# Reworking a nanobody interface, one mutant at a time

Target, Nucleoid-associated protein JN11_02928 from Bacteroidota: MFDKLMEAQQKAGEVKNRLDAITVTGTAEGGKITVTANGNKVVQSVTIEDAFFKDADKEELEELLAIAINKAMEQADNVSQSEMAAMTKEMFGGMGGLF

Starting nanobody, numbered sequentially like the target: QVQLVESGGGLVQAGDSLRLSCAASGLTYPIIVMGWFRQAPGREREFVASISRSGSTEYGTDSVKGRFAISRDNAKNTMYLQMNSLKPEDTAVYYCAAFTFSRSFYLTRYWGQGTQVTVSS

The two are predicted to dock like this:
């Protein structure tokens, strides 16, 4: 049991490293605002279409940025949970109806 | 936040049975293994039993083998310890423990508050 727990910790570190290399996106306003992040929730870029930037008011832009960021964070969570669930299923067998 | 809540402790007579429960909530990732530890006054905390997600079990000492049975309901995130033929030497605070990964990817052990089991002769 203990040896499997130590191996699981090592493999979780490998998952964390892989997540650094995975890119996720969140968009708002039909893609006129795009946020990219990695699987560990590090924001990599924010892109706002020039025409939309010229026409948007400040509060609208702030709200849409929050939407795009939160969508990117949700995608990062989805990838992280998928990778961790796969690792634990592989190491500890079937997860009996719970996960 | 991961929380473990024990129940089912109490005062019983030697030879009686008790069933302890431990319910887990606030999970980020699936629990890998759950277990029971106990601590009698003036003694170190000792391992009693553990069960993995797949149902593999371990028991800590010969004194609990055959008397105690650990089981797990993964749908409810709850673990049970059936304690039969209780002896005064089983008197202790019983702690639930669970191993799971934190949000930061560290394998972390969580403890419950403990439940008192007292066995009188």
């Amino acid at each position: 049991m203990f040896d499997k727990l130590m191996e699981a910790q090592q493999k979780a570190g490998e998952v964390k490293n892989r997540l650094d290399a995975i890119t996720v996106t969140g968009t708002a306003e039909g893609g006129k605002i795009t946020v990219t992040a990695n699987g560990n929730k590090v924001v990599q870029s924010v892109t706002i279409e020039d025409a939309f930037f010229k026409d948007a008011d400040k509060e609208e832009l702030e709200e849409l940025l929050a939407i795009a960021i939160n969508k990117a964070m949700e995608q990062a969570d989805n990838v992280s949970q998928s990778e961790m669930a796969a690792m634990t299923k592989e190491m500890f067998g079937g997860m009996g109806g719970l996960f | 936040q991961v929380q473990l809540v024990e129940s089912g402790g109490g005062l019983v007579q030697a030879g009686d049975s008790l069933r302890l429960s431990c319910a887990a909530s606030g999970l980020t990732y699936p629990i890998i293994v759950m277990g029971w530890f106990r601590q009698a006054p003036g003694r170190e905390r000792e391992f009693v039993a553990s069960i993995s997600r797949s149902g593999s079990t371990e028991y800590g000492t010969d004194s609990v083998k055959g008397r105690f049975a650990i089981s797990r309901d993964n749908a409810k995130n709850t673990m049970y310890l059936q304690m039969n033929s209780l002896k005064p030497e089983d008197t202790a605070v019983y702690y639930c423990a669970a191993f799971t990964f934190s949000r930061s990817f560290y394998l972390t052990r969580y403890w419950g508050q403990g439940t008192q089991v007292t066995v009188s002769s």

Every structure and every outcome below came from a prediction model, and none has been confirmed by experiment.

## 1. I32L + F105G

In terms of binding the target, I32L + F105G presumably made the binder inferior to the incumbent, here the starting design. In CDR1, I32 had rested against the target's L5 and F92. In CDR3, F105 had lain against the target's K16, L19 and M84, while its backbone hydrogen-bonded to Q9. The mutant could not be placed reliably. Glycine has no side chain to replace the lost ring, which may have contributed, but the two replacements were not separated. The incumbent stayed.

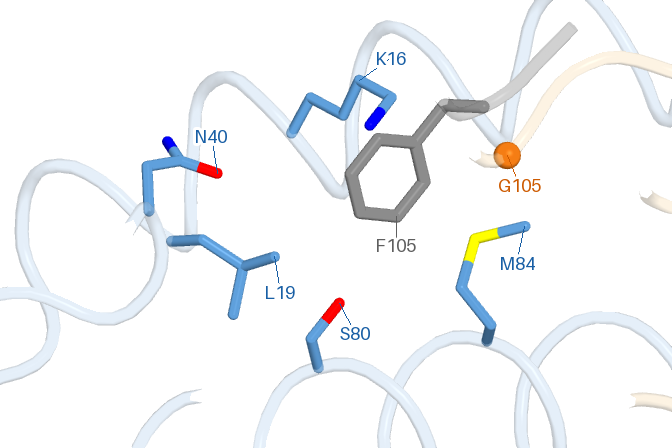
F105G, with the old side chain in gray, the new residue in orange and target residues including K16, L19 and M84 in blue. Here and below, any dashes link polar atoms that lie close in one sampled model; some don't hold up in repeat predictions, and the text doesn't count them.

## 2. S52E + F99Y

Binding-wise, the S52E + F99Y variant was predicted to be improved. In CDR2, S52 had made only slight contact with the target's M1, whereas E52 formed a salt bridge with the target's K4. In CDR3, Y99 kept the contact F99 had made with the target's L5. The binder also shifted: S54 now met the target's F92, R53 lost a hydrogen bond to the backbone of M95, and R103 came near the like-charged K41. Pairing opposite charges at K4 probably helped, though F99Y came with it. Both replacements were carried forward.

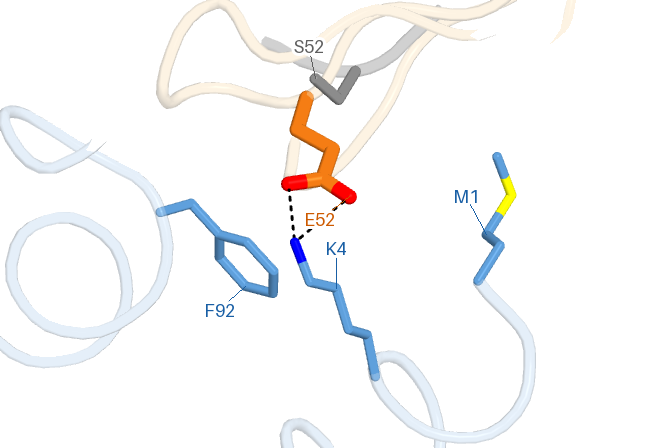
S52E, shown with the target's M1, K4 and F92.

## 3. F105I

Regarding the target, the F105I variant was predicted to be a much worse binder than the incumbent. F105 was still touching the target's K16, L19 and M84, with its backbone bonded to Q9. The model gave no dependable position for I105. Isoleucine is smaller and not aromatic, so in this background it may have filled the site less well. F105 was kept.

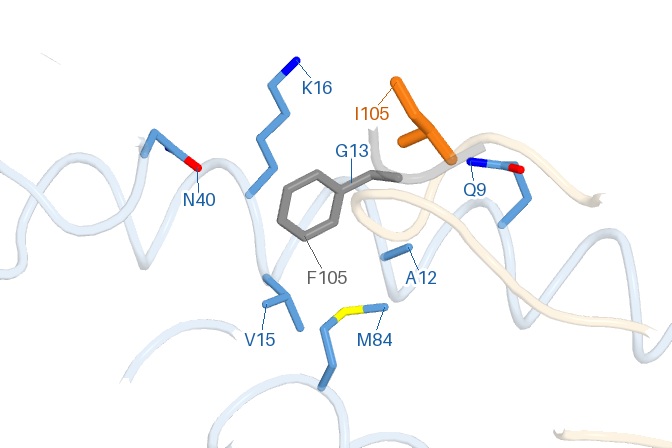
F105I, laid onto the earlier design's pose, near the target's Q9, K16 and M84.

## 4. Y29I + S54Y

In terms of binding the target, Y29I + S54Y presumably made the binder inferior to the incumbent. Y29, in CDR1, had hydrogen-bonded to the target's S80 and lain against Q81 and M84. S54, in CDR2, had touched the target's F92 and hydrogen-bonded to its backbone through both its own backbone and its side chain. Neither new residue was placed with confidence. Isoleucine cannot replace tyrosine's hydrogen bond, a possible factor, but the effects were not isolated. Both replacements were dropped.

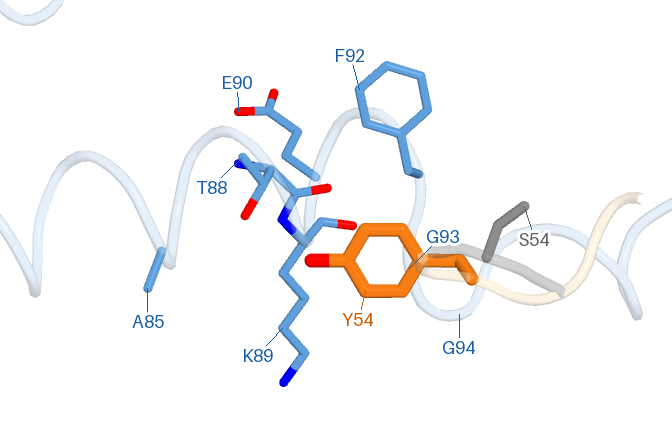
S54Y, laid onto the earlier design's pose, near the target's T88, F92 and G93.

## 5. F101A + F105G

Binding-wise, the F101A + F105G variant was predicted to be severely impaired. F101, in CDR3, had reached the target's A8, Q9, A12, M84 and M87, beside F105 and its contacts with K16, L19 and M84. The mutant had no trustworthy placement. Together the replacements removed two large aromatic side chains from a largely hydrophobic patch, which plausibly explains the size of the loss, but not how it divides between them. The incumbent was unchanged.

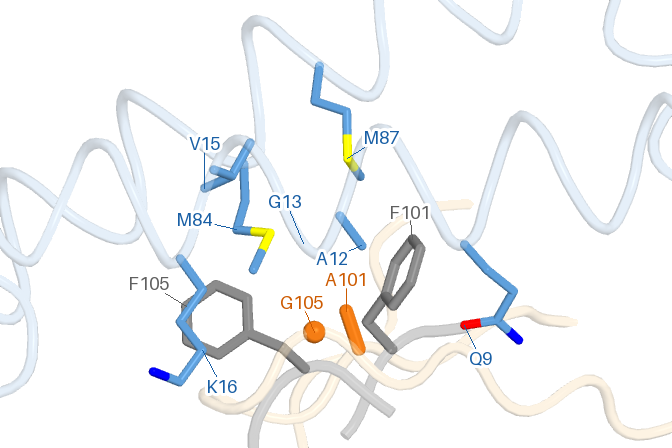
F101A and F105G, near the target's Q9, A12, K16, M84 and M87.

## 6. R53K + Y99I + L107V

Regarding the target, the R53K + Y99I + L107V variant was predicted to be a much worse binder than the incumbent. In CDR2, R53 had only brushed the target's F92. In CDR3, Y99 and L107 had both rested against the target's L5, and the backbone of L107 had bonded to Q9. None of the new residues was positioned reliably. Valine is smaller than leucine and may have covered L5 less fully, but any of the three could have been responsible. None was kept.

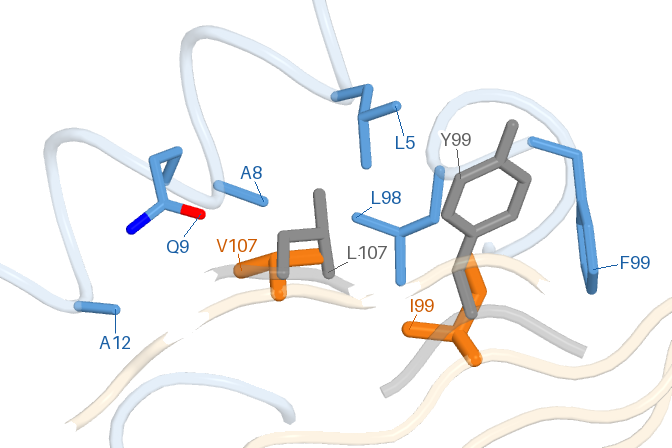
Y99I and L107V, near the target's L5, A8, Q9 and A12.

## 7. I32L + S54G + F105I

In terms of binding the target, I32L + S54G + F105I presumably made the binder far superior to the incumbent. L32 kept the contacts of I32 with the target's T88 and F92 and added L5. G54 kept the backbone-to-backbone hydrogen bond with F92 but lost the side-chain one. I105 stayed against K16 and M84, giving up L19 and the bond to Q9. The binder shifted, bringing its A24 to the target's F99, L27 to L98 and P30 to T88. These added hydrophobic contacts may have outweighed the losses. F105I had failed alone, so its effect appears to depend on its surroundings. All three replacements were carried forward as a set.

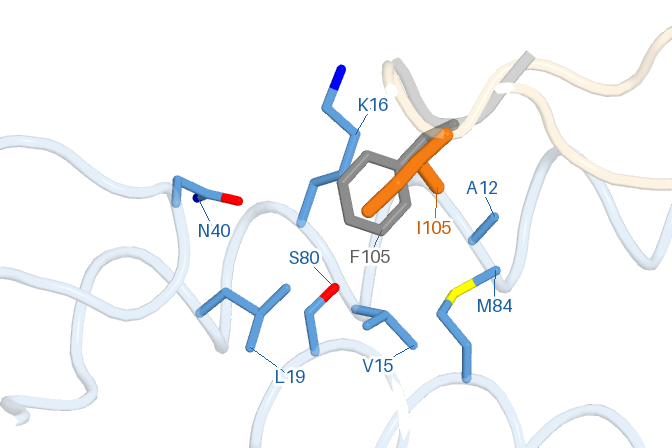
F105I, near the target's A12, K16, L19 and M84.

## 8. I31V

Binding-wise, the I31V variant was predicted to be essentially unchanged. I31, in CDR1, had shared a backbone-to-backbone hydrogen bond with the target's L98 and touched F99. V31 kept the bond but lost the contact with F99. Valine is only slightly smaller and equally hydrophobic, which fits the small effect. The incumbent kept I31.

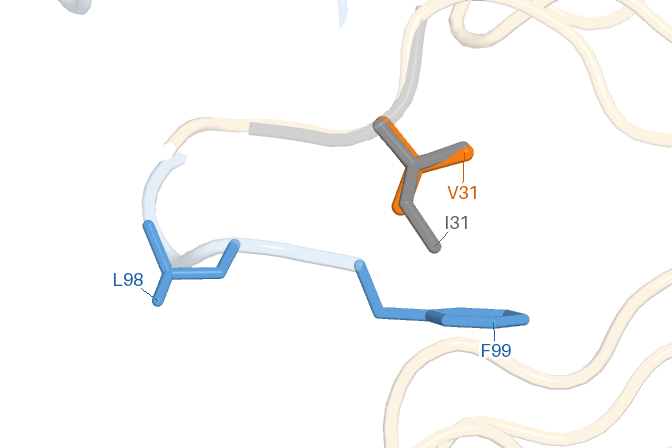
I31V, beside the target's L98 and F99.

## 9. Y29F + R53Y + I105G

Regarding the target, the Y29F + R53Y + I105G variant was predicted to be a much worse binder than the incumbent. Y29 had been bonded to the target's S80, and I105 had lain against K16 and M84. The side chain of R53 had been hydrogen-bonding to the backbone of the target's M95, G97, L98 and F99. The mutant's placement was unreliable. Tyrosine has less capacity than arginine for several hydrogen bonds at once, a likely contributor among three inseparable changes. All were dropped.

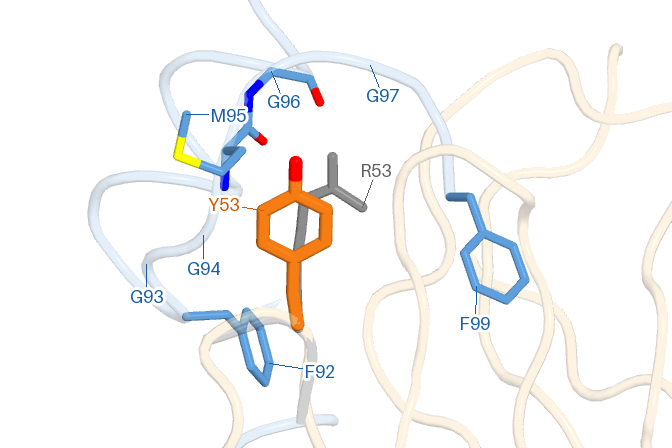
R53Y, laid onto the earlier design's pose, near the target's M95, G97 and F99.

## 10. I51D

In terms of binding the target, I51D presumably made the binder superior to the incumbent. Neither I51 nor D51, in CDR2, had a lasting contact with the target. Nearby, R53 gained contact with the target's F92, while G54 lost its backbone hydrogen bond to that residue. This mixed exchange does not explain the gain, and any effect of D51 would have to be indirect. The replacement was carried forward.

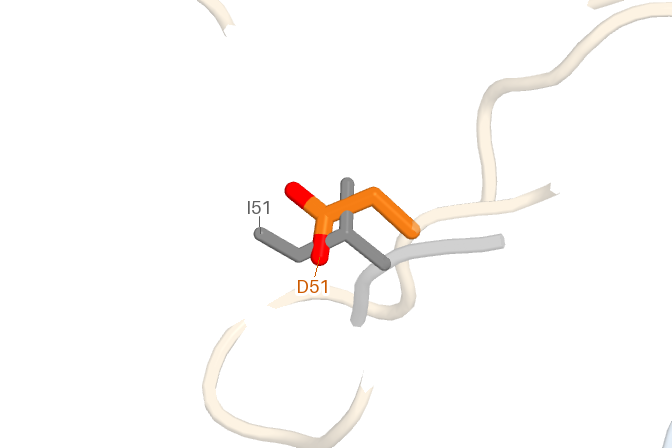
I51D, with no target residue close enough to be drawn.

## 11. L107F

Binding-wise, the L107F variant was predicted to be severely impaired. L107 had rested against the target's L5 and Q9, with its backbone bonded to Q9. F107 could not be placed confidently. Phenylalanine is also hydrophobic, so its greater bulk is the likelier problem. L107 was kept.

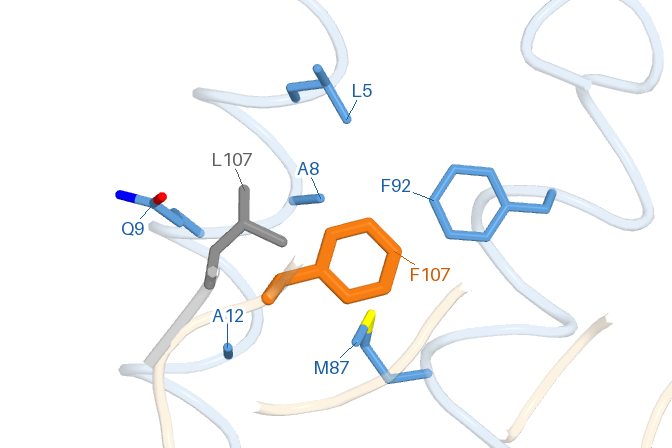
L107F, near the target's L5, A8, Q9 and F92.

## 12. F101L

Regarding the target, the F101L variant was predicted to be a much worse binder than the incumbent. F101 had touched the target's A8, Q9, A12, M84 and M87, and L101 had no dependable position there. Leucine is hydrophobic too, so the missing aromatic ring probably matters. F101 was kept.

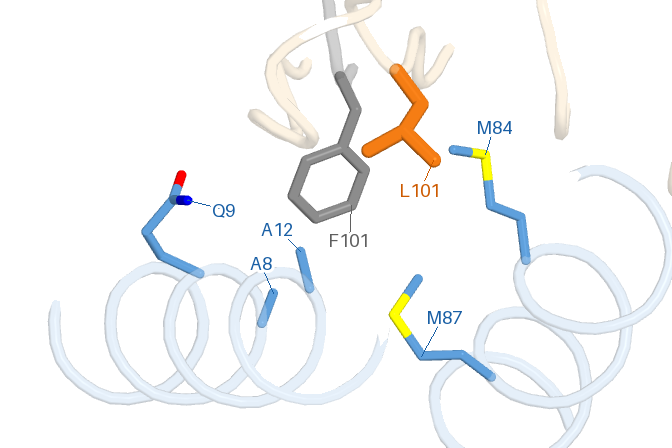
F101L, near the target's A8, Q9, A12, M84 and M87.

## 13. L27T + F101W

In terms of binding the target, L27T + F101W presumably made the binder far inferior to the incumbent. In CDR1, L27 had touched the target's L98, and T27 had no lasting contact. W101 kept every neighbor of F101 and added a hydrogen bond to the target's T88, while L32 lost its contact with T88. Threonine's polarity may suit L98 poorly, but the contacts do not account for so large a drop. The incumbent was unchanged.

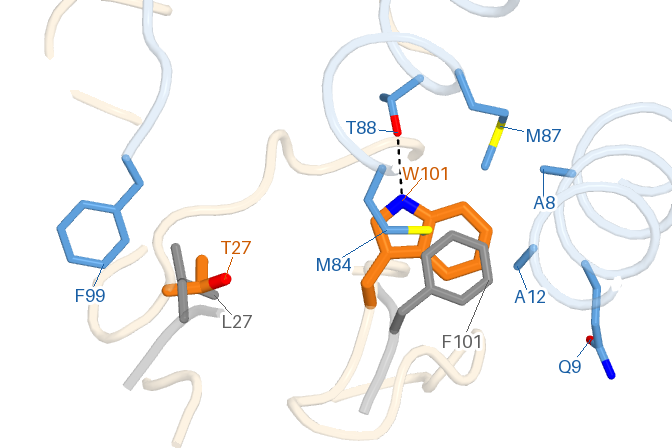
L27T and F101W, near the target's Q9, M84, M87 and T88.

## 14. L27V + Y106F

Binding-wise, the L27V + Y106F variant was predicted to be about unchanged. V27 kept the contact with the target's L98. In CDR3, F106 grazed the target's Q9 and K16 just as Y106 had. Valine preserves leucine's hydrophobic character, which fits the result. Neither replacement was adopted.

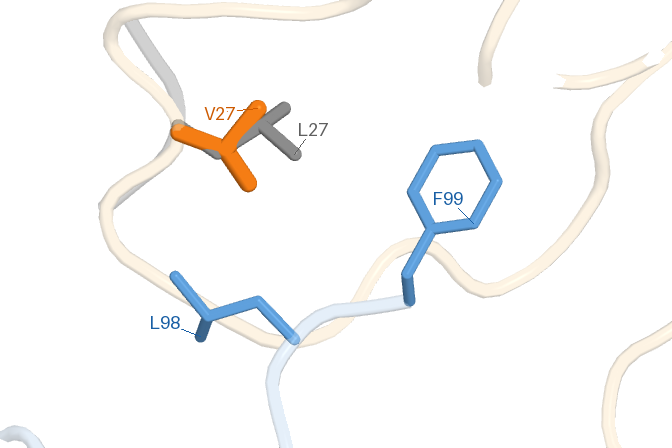
L27V, beside the target's L98 and F99.

## 15. E52S + G54S + L107F

Regarding the target, the E52S + G54S + L107F variant was predicted to be a much worse binder than the incumbent. E52 had held its salt bridge with the target's K4 and touched F92, G54 had skimmed F92, G93 and G94, and L107 had met L5 and Q9. The mutant was not placed reliably. Serine cannot supply the lost negative charge, but L107F had already failed alone, so the share of the other two is unknown. The incumbent stayed.

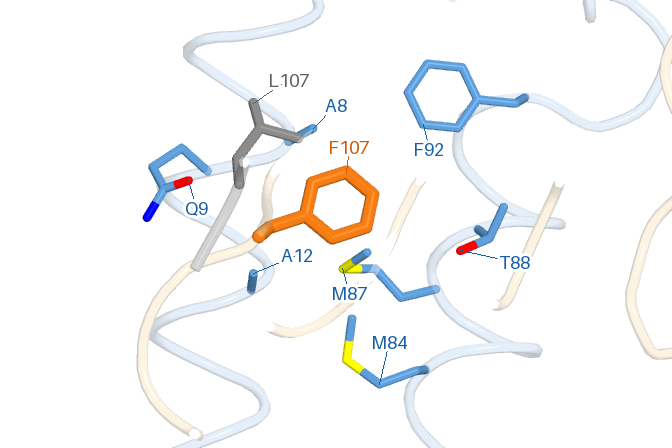
L107F, near the target's A8, Q9, M87 and F92.

## 16. Y29D

In terms of binding the target, Y29D presumably made the binder far inferior to the incumbent. Y29 had bonded to the target's S80 and lain against Q81 and M84. D29 had no confident placement. Aspartate is small and charged, and so probably a poor partner for M84. Y29 was kept.

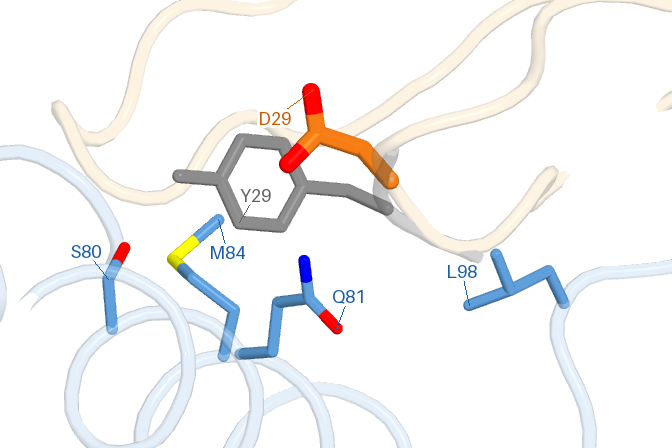
Y29D, laid onto the earlier design's pose, near the target's S80, Q81 and M84.

## 17. Y29F + G54S + Y99F

Binding-wise, the Y29F + G54S + Y99F variant was predicted to be severely impaired. F29 met the target's M84 and T88 but lost S80 and Q81. S54 grazed K4 instead of F92, G93 and G94, while F99 still rested on L5. Elsewhere, L32 left L5, R53 lost its bond to the backbone of M95, and the backbone of S104 lost its bond to K16. Phenylalanine lacks the hydroxyl needed to bond with S80, one plausible cause among several. None was adopted.

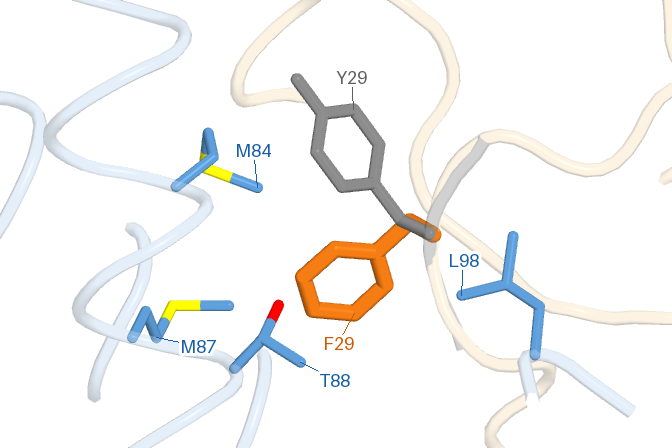
Y29F, with the old binder laid onto the new pose, near the target's M84, M87 and T88.

## 18. E58D + S104Q + L107Y

Regarding the target, the E58D + S104Q + L107Y variant was predicted to be a much worse binder than the incumbent. In CDR2, E58 had only grazed the target's M1. In CDR3, the backbone of S104 had bonded to K16, and L107 had met L5 and Q9. No new residue was placed confidently. Tyrosine is bulkier than leucine, a likely contributor, though the effects were not isolated. The incumbent stayed.

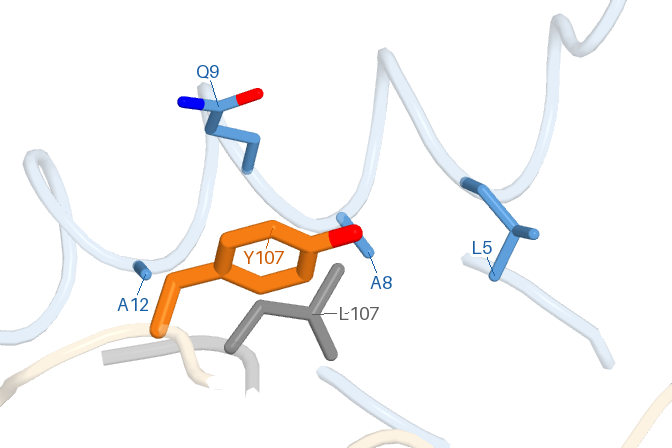
L107Y, near the target's L5, A8, Q9 and A12.

## 19. L107R

In terms of binding the target, L107R presumably made the binder far inferior to the incumbent. L107 had rested on the target's L5 and Q9, with its backbone bonded to Q9, and R107 had no reliable position. A charged side chain is probably a poor match for L5. L107 was kept.

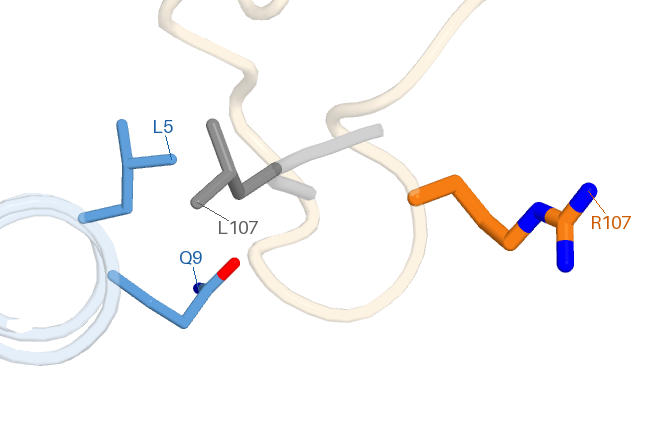
L107R, laid onto the earlier design's pose, near the target's L5 and Q9.

## The design that emerged

The overall best was the mutant from trial 10, which carried I32L, I51D, S52E, S54G, F99Y and F105I. It was predicted to bind far better than the starting design, with moderate confidence in its interface.

Final design: QVQLVESGGGLVQAGDSLRLSCAASGLTYPILVMGWFRQAPGREREFVASDERGGSTEYGTDSVKGRFAISRDNAKNTMYLQMNSLKPEDTAVYYCAAYTFSRSIYLTRYWGQGTQVTVSS

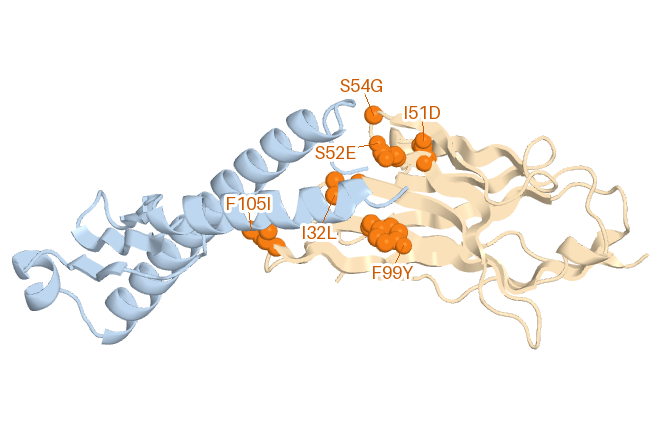
The whole final complex, with the target in pale blue, the binder in pale orange and the side chains that differ from the start as orange spheres.

## What this target wants from a binder

The predictions favor a hydrophobic CDR3 with precise shapes. Position 101 wants phenylalanine against the target's A8, Q9, A12, M84 and M87: leucine failed alone, and alanine and tryptophan failed in combinations. Position 107 wants leucine against L5 and Q9. Phenylalanine and arginine each failed there alone, and valine and tyrosine failed in company. Position 105 depends on context: isoleucine failed alone but belonged to a successful set, and glycine appeared only in losing mutants.

In CDR1, tyrosine at 29 suits S80, Q81 and M84. Aspartate there should be avoided, while the cases against phenylalanine and isoleucine are less certain. Positions 27 and 31 need modest hydrophobic residues near L98 and F99, and valine seems tolerable at either.

In CDR2, glutamate at 52 offers a charge partner for K4, and arginine at 53 can hydrogen-bond to the backbone of the target's tail from M95 to F99. Both look worth keeping, though neither was tested alone. Aspartate at 51 is favored for reasons the contacts do not reveal, a reminder that a useful replacement need not touch the target.